Side-chain preferences of a nanobody modelled against ketosteroid isomerase

The surface covered on this Bacteroidota/Chlorobiota ketosteroid isomerase takes in helices, loops and a strand near the end of the chain. The nanobody meets it mainly through CDR2, CDR3 and nearby framework. All structures and effects here are computed, and none is confirmed by experiment.

Target: MCIRDRYMTVALGCDFGKMRQMVHQQYSYTGGDGQRREGPEVSTQTAEMYTNAFPDLKFEIKRMHSIGDTVVTEFIAHGTHRGELMGIEPTNRMVSVPVCNITEFRDEKIYSEREYFDNLLLMQQLGVEVGHAHA

Starting nanobody: EVQLVESGGGLVQPGGSLRLSCAASGGTDSIDSIGWFRQAPGKEREFVAAIYWSLGLIAYADSVKGRFTISADNSKNTAYLQMNSLKPEDTAVYYCAKINWFGRFDWGQGTLVTVSS

The two are predicted to dock like this:
């Protein structure tokens, strides 16, 4: 029924070949840094980065709303920091980060994803000292 | 491809200070994320500090909080690590790196910092 649910399951299972089959050739992803990246390979690169850092990654879905070809998913991402993330070595700390994902479909494939979450919260949960970058 | 060159290492007594520089060239006008790492003899390279410009965040390892300050001068494509209250356990080769979201980081060649009496 929900292509979004199946996609999340495939990503957590690290079946990157299957993920590539589920995304549109013009797929784009906008993540926590606000930068849009294009190409179907971005889907697997993003999943690989997070599943390497958190091999036990799981999603606790809170709400899912469908409007036309758009699905909004609110979930909590849970994991244990066991791989390098953005230069930070494994800390073995557990993280729980609320995420809002906006997925758009075209031709029954995932055409775009926009993900919103609090990067400061994530970094604090990793156990590093965090501050604001000066402009 | 960006090239990174560290400088400012040397020998310093415990309690002293050093300022490391990391000059970037051969890339775009600015580096989105840059970090300092260190490797003591016989140990793995470890995270020290980073600026993540697109996130608006700076991060420090617990072991250096309150003593080290990372900064940058974008007009010079240069990042700095101000190291105060140095301890013998800070002895290491210090590397700067461009932190890439995907793929391998771009690493500098390193600069040696020795803290001893």
């Amino acid at each position: 029924m929900c292509i979004r649910d199946r996609y999340m399951t495939v990503a957590l299972g690290c079946d990157f070949g299957k993920m590539r089959q589920m995304v549109h050739q013009q797929y784009s992803y906008t993540g926590g840094d606000g930068q849009r990246r294009e190409g179907p390979e971005v889907s697997t690169q993003t999943a690989e980065m997070y599943t390497n850092a958190f091999p036990d990654l799981k999603f606790e879905i809170k709400r899912m709303h469908s409007i036309g070809d758009t699905v909004v998913t609110e979930f909590i991402a849970h994991g244990t920091h066991r791989g390098e993330l953005m230069g930070i070595e494994p800390t073995n700390r557990m993280v729980s980060v609320p995420v809002c994902n906006i997925t758009e479909f075209r031709d029954e494939k995932i055409y775009s994803e926009r993900e919103y979450f609090d990067n400061l919260l994530l970094m604090q949960q990793l156990g590093v000292e965090v501050g604001h970058a000066h402009a | 491809e960006v090239q990174l060159v560290e400088s400012g290492g040397g020998l310093v007594q415990p309690g002293g200070s050093l300022r490391l520089s990391c000059a970037a060239s051969g890339g775009t006008d600015s580096i989105d994320s840059i970090g300092w790492f260190r490797q003591a003899p016989g140990k793995e390279r470890e995270f020290v500090a980073a600026i993540y410009w697109s996130l608006g965040l700076i991060a420090y390892a617990d072991s250096v909080k309150g003593r080290f300050t990372i900064s940058a001068d974008n007009s010079k494509n240069t990042a700095y690590l101000q190291m105060n209250s140095l301890k013998p356990e800070d002895t290491a080769v210090y590397y700067c790196a461009k932190i890439n979201w995907f793929g391998r980081f771009d690493w500098g060649q390193g600069t040696l910092v020795t803290v001893s009496s």

Numbering is sequential along each chain, and edited residues always belong to the nanobody. Each mutant is built on, and compared with, the best design so far.

Trp101Asp + Phe102His alters two CDR3 aromatics. Trp101 touches the target's Asp33, Arg37, Met49 and Met86, and Phe102 its Arg37, Gln45, Thr46 and Met49. The swap is predicted to leave a far weaker binder. No reliable pose emerges, perhaps because polar replacements cover the methionines poorly.

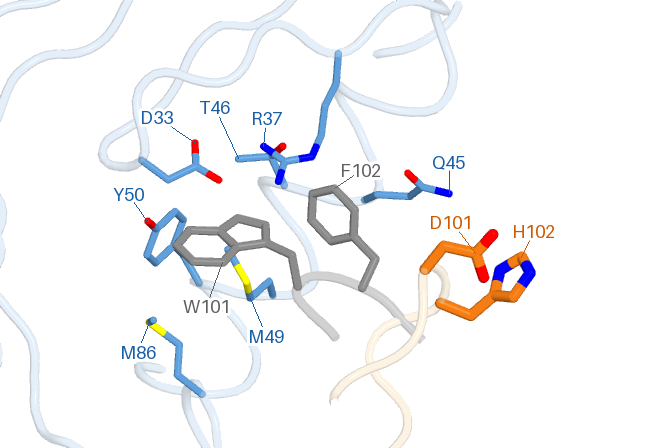
Trp101Asp + Phe102His is laid onto the earlier pose near target Asp33, Arg37 and Met49, with old side chains gray, new ones orange and target residues blue. The close-ups each come from a single predicted structure, whose polar contacts are dashed; a bond that most other predictions lack is treated as absent in the text.

In Asp32Glu + Gly56Arg, CDR1's Asp32 grazes the target's Gln35, while CDR2's Gly56 shares a backbone hydrogen bond with its Ala133. Predicted binding is about steady, and neither edit is kept. Arg56 retains the bond, which needs no side chain. Glu32 forms a salt bridge with target Arg37 but nears the like-charged Asp33, so the effects may cancel.

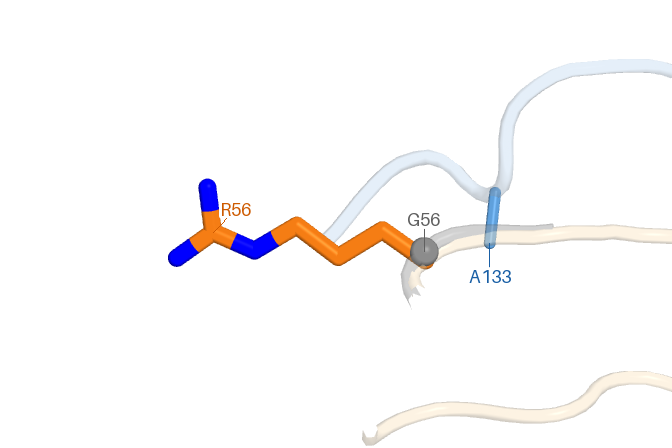
Gly56Arg is shown beside target Ala133.

Leu55Asn + Ile99Asp replaces two residues resting on the target's Met86, with CDR2's Leu55 also reaching Asp33 and Asn119. In the model, this mutant performs far worse than the best design so far. Its placement is uncertain, plausibly because Met86 loses two hydrophobic neighbours.

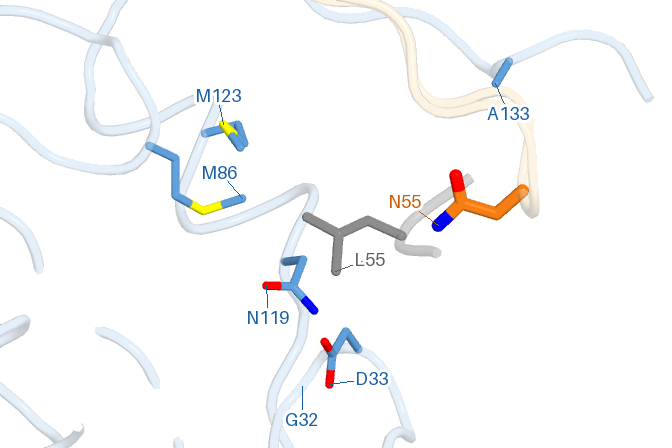
Leu55Asn is laid onto the earlier pose near target Asp33, Met86 and Asn119.

Tyr52Phe + Leu55Phe changes the same leucine and a CDR2 tyrosine that hydrogen-bonds to the backbone of target Met86 and lies against Met86 and Met123. Interaction is predicted to be strongly disfavoured, with no dependable pose. Phe52 lacks the hydroxyl for that bond, and Phe55 may be too bulky.

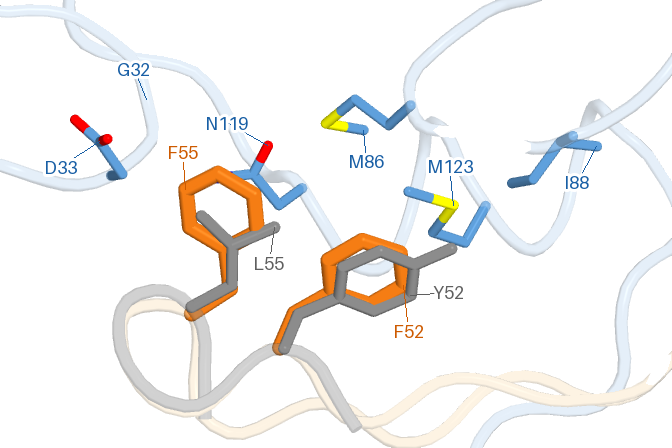
Tyr52Phe + Leu55Phe is shown near target Met86, Asn119 and Met123.

Ile58Val + Trp101Phe shrinks two side chains. CDR2's Ile58 bonds backbone to backbone with the target's Gly131 and touches His132 and Ala133, while Trp101 spans the patch from Asp33 to Met86. The swap is expected to give a stronger binder, and both edits carry forward. Val58 keeps the bond and trades contact with His132 for Gly131, and Phe101 trades Met86 for Tyr29. The nanobody's Ile51 and Phe105 also gain target Ala133 and Glu84, respectively. Smaller groups may seat better, though neither edit can be credited alone.

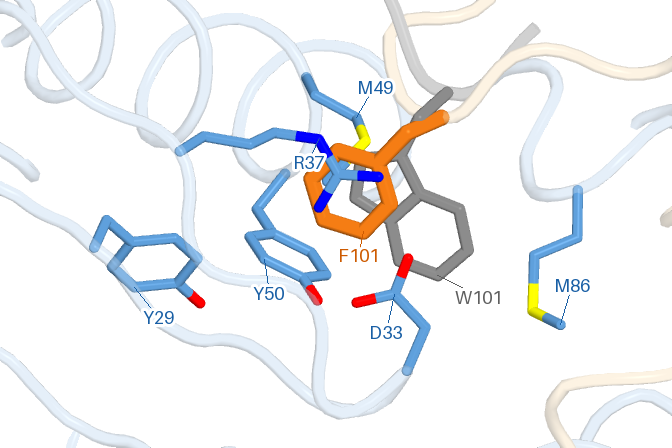
Trp101Phe is shown among target Tyr29, Asp33, Arg37 and Met49.

Leu57Phe + Phe102Ser concerns CDR2's Leu57, which lies on the target's Asn119, Leu120 and Val130, and the ring covering its Gln45 and Thr46. Predicted binding is much lower. The pose is unresolved, which could reflect crowding at 57, lost coverage at 102, or both.

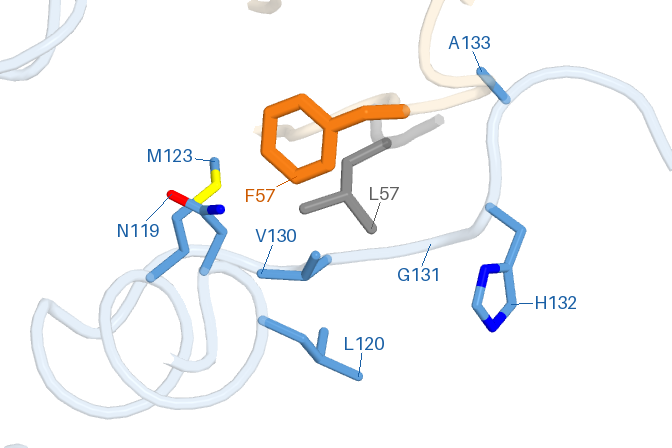
Leu57Phe is laid onto the earlier pose near target Asn119, Leu120 and Val130.

Phe101Ile + Phe102Ala removes both rings that meet the target's Arg37 and Met49. The mutant is computed to perform far worse than the best design so far, and finds no settled pose. Both replacements are nonpolar, suggesting that this patch needs size or flatness as well as hydrophobicity.

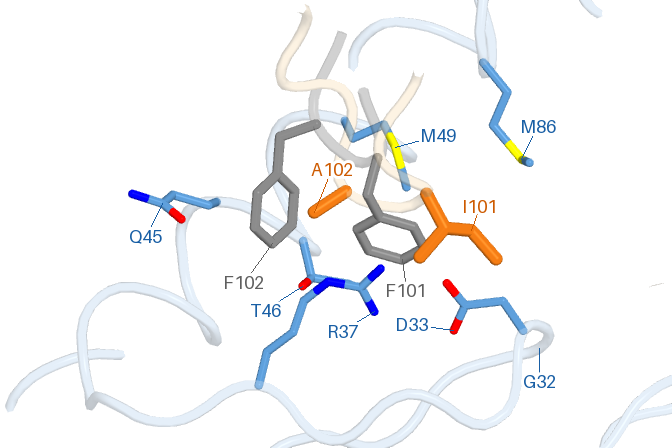
Phe101Ile + Phe102Ala is shown near target Arg37, Thr46 and Met49.

Ile99Ala + Phe102Asp edits CDR3 where it touches the target's Met86 and the helix bearing Gln45 and Thr46. Modelled interaction is heavily disfavoured. No trustworthy pose results; alanine probably falls short of Met86, and aspartate offers little packing surface.

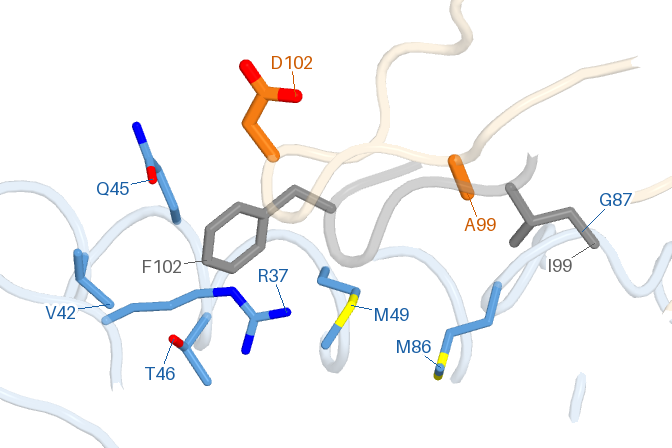
Ile99Ala + Phe102Asp is shown near target Gln45, Thr46 and Met86.

Ile51Leu + Leu57Val changes CDR2's contacts with target Ala133 and with Asn119, Leu120 and Val130, respectively. The exchange is predicted to leave a much weaker binder. Leu51 still touches Ala133, but Val57 holds only Val130, and the nanobody's Trp53, Ala59 and Phe105 each lose a contact. Valine seems too short to bridge the target's helix and strand.

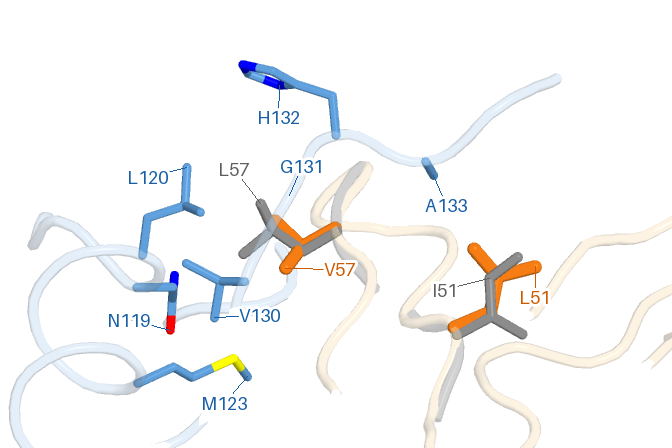
Ile51Leu + Leu57Val is shown near target Leu120, Val130 and Ala133.

In Ser54Pro + Phe101Leu, CDR2's Ser54 merely brushes the target's Asp33, while Phe101 contacts Tyr29, Asp33, Arg37 and Met49. Computed binding is far lower, without a credible pose. Proline may distort the loop, and leucine cannot supply a flat aromatic face.

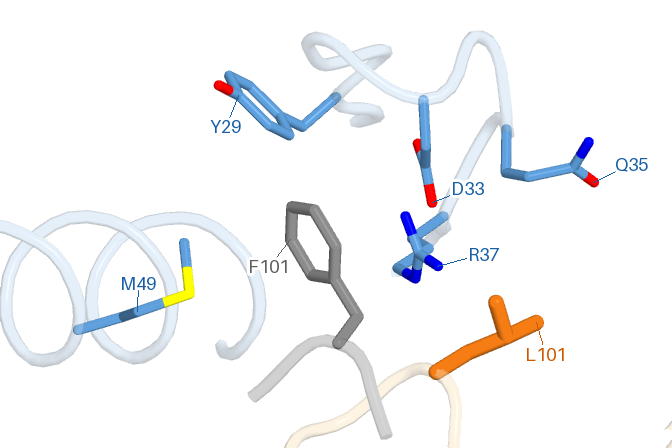
Phe101Leu is laid onto the earlier pose near target Tyr29, Arg37 and Met49.

Tyr52Asp + Val58Tyr replaces the ring on target Met86 and Met123 and the valine against Gly131 and Ala133. This mutant is predicted to perform far worse than the best design so far. The model cannot place it firmly. Aspartate presumably forfeits the tyrosine's packing and hydrogen bond, while Tyr58 may crowd the strand.

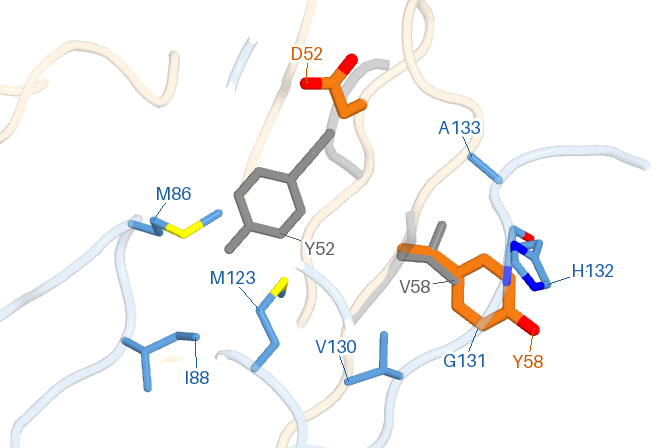
Tyr52Asp + Val58Tyr is laid onto the earlier pose near target Met86, Met123 and Gly131.

In Leu55Ile + Phe105Lys, Leu55 now touches the target's Asp33 and Asn119, and CDR3's Phe105 its Glu84 and Gly87. Interaction is predicted to be favoured, and both edits carry forward. Ile55 keeps the same partners, while Lys105 forms a salt bridge with Glu84. The nanobody's Leu57 gains target Met123, and Phe102 loses Met49. The charge pair is a plausible cause, although it is never tested alone.

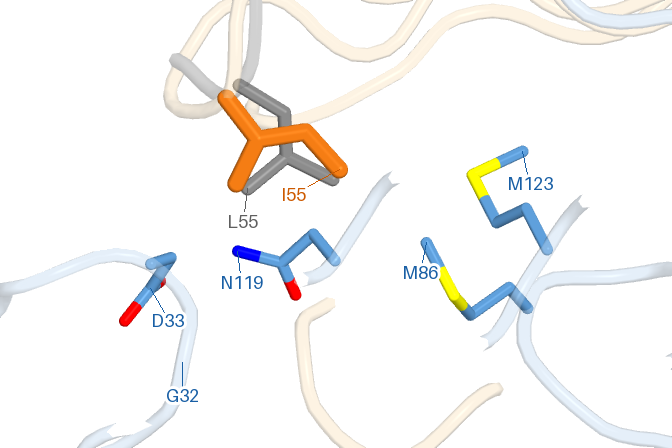
Leu55Ile is shown near target Asp33 and Asn119.

Asp32Tyr + Leu57Phe replaces an aspartate close to the target's like-charged Asp33 and the leucine on its Asn119, Leu120, Met123 and Val130. The swap is expected to leave a far weaker binder. Tyr32 settles against Asp33, but Phe57 and Tyr52 both lose Met123, and framework contacts with target Gly87 and Ile88 disappear. Despite gains elsewhere, the larger ring at 57 may unseat the interface.

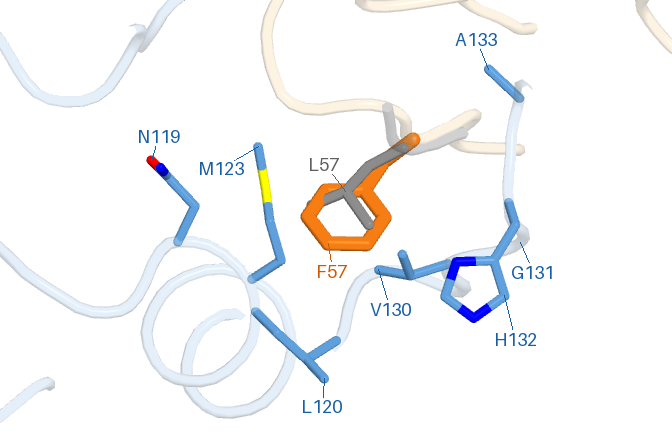
Leu57Phe is shown near target Leu120, Met123 and Val130.

Asp32Gln + Ile55His changes two neighbours of the target's Asp33, with Ile55 also touching Asn119. Predicted binding is much lower. Gln32 makes no lasting contact, and His55 retains only Asn119. Removing the charge repulsion is evidently not enough, and a polar ring may suit position 55 poorly.

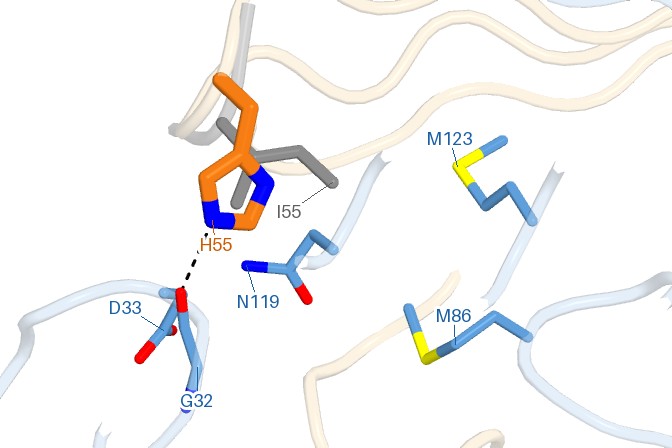
Ile55His is shown near target Asp33 and Asn119.

Ser54Thr + Gly103Arg edits the periphery, where Ser54 skims the target's Asp33 and Gln35 and CDR3's Gly103 skims Glu84. The mutant is modelled as performing worse than the best design so far. Thr54 rests on Gln35, while Arg103 scarcely meets Glu84 and forms no salt bridge. These contacts do not explain the decline.

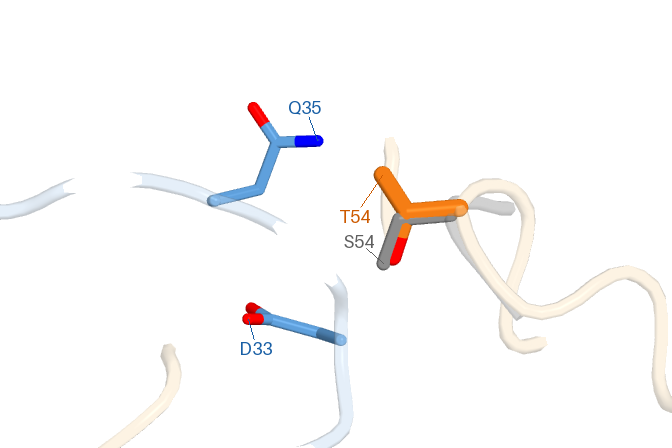
Ser54Thr is shown beside target Asp33 and Gln35.

Phe102Thr + Lys105Arg alters the ring on target Arg37, Gln45 and Thr46 and the lysine paired with Glu84. Interaction is predicted to be disfavoured. Arg105 preserves the salt bridge, but Thr102 touches only Gln45. Although Phe101 picks up target Thr46, it loses Asp33, and Leu57 loses Met123. The missing ring is the likelier cause.

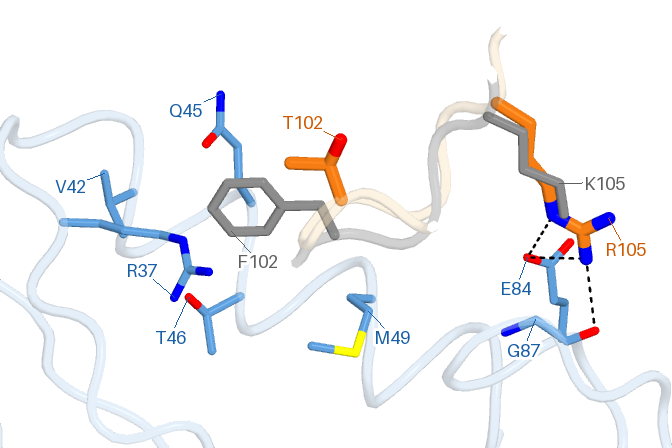
Phe102Thr + Lys105Arg is shown near target Arg37, Gln45 and Glu84.

Leu57Phe + Ile99Ser changes the leucine on the target's Leu120 and Met123 and the isoleucine on its Met86. The swap is predicted to leave a far weaker binder. Phe57 again misses Met123, and Ser99 has no steady partner, so reduced packing on both methionines is a likely reason.

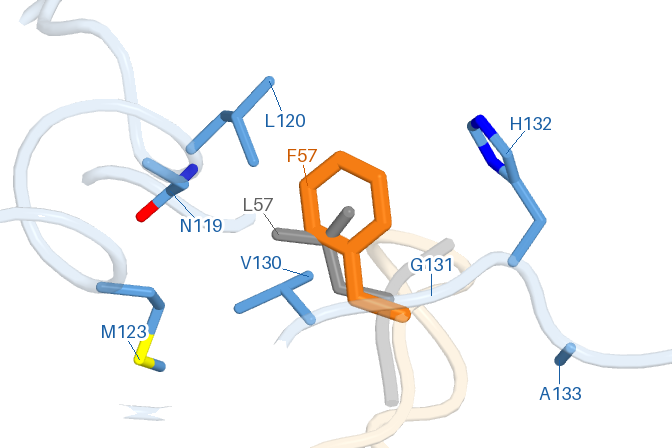
Leu57Phe is shown among target Asn119, Leu120, Met123 and Val130.

The best design overall carries Leu55Ile + Ile58Val + Trp101Phe + Phe105Lys. It is predicted to bind far better than the starting nanobody, with a confidently modelled interface.

Final nanobody: EVQLVESGGGLVQPGGSLRLSCAASGGTDSIDSIGWFRQAPGKEREFVAAIYWSIGLVAYADSVKGRFTISADNSKNTAYLQMNSLKPEDTAVYYCAKINFFGRKDWGQGTLVTVSS

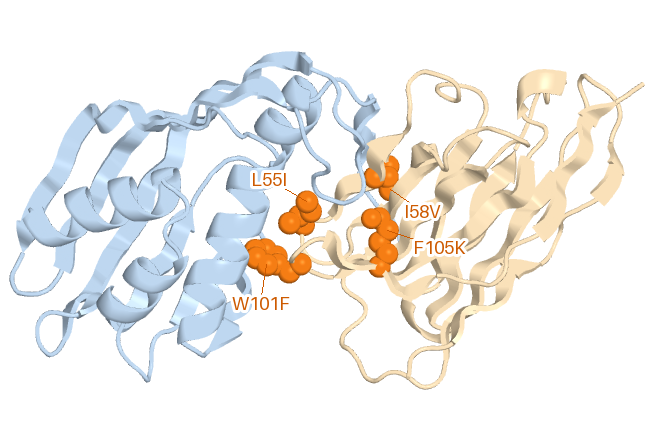
The final complex shows the target in pale blue and the nanobody in pale orange, with side chains that differ from the start as orange spheres.

Because edits come in pairs, the preferences at single positions remain inferences. The predictions favour aromatic rings at nanobody positions 101 and 102, over the target's Arg37 and the adjacent helix, and Tyr52 and Ile99 around its Met86. In CDR2 they favour leucine at 57, bridging target Leu120, Met123 and Val130, with isoleucine at 55 and valine at 58. Backbone hydrogen bonds from positions 56, 58 and 60 hold the target's Ala133, Gly131 and Glu129, and a lysine at 105 complements its Glu84. They argue against small or polar replacements at 99 and 102, nonaromatic residues at 101, loss of Tyr52, rings at 55 or 57, and shortening Leu57.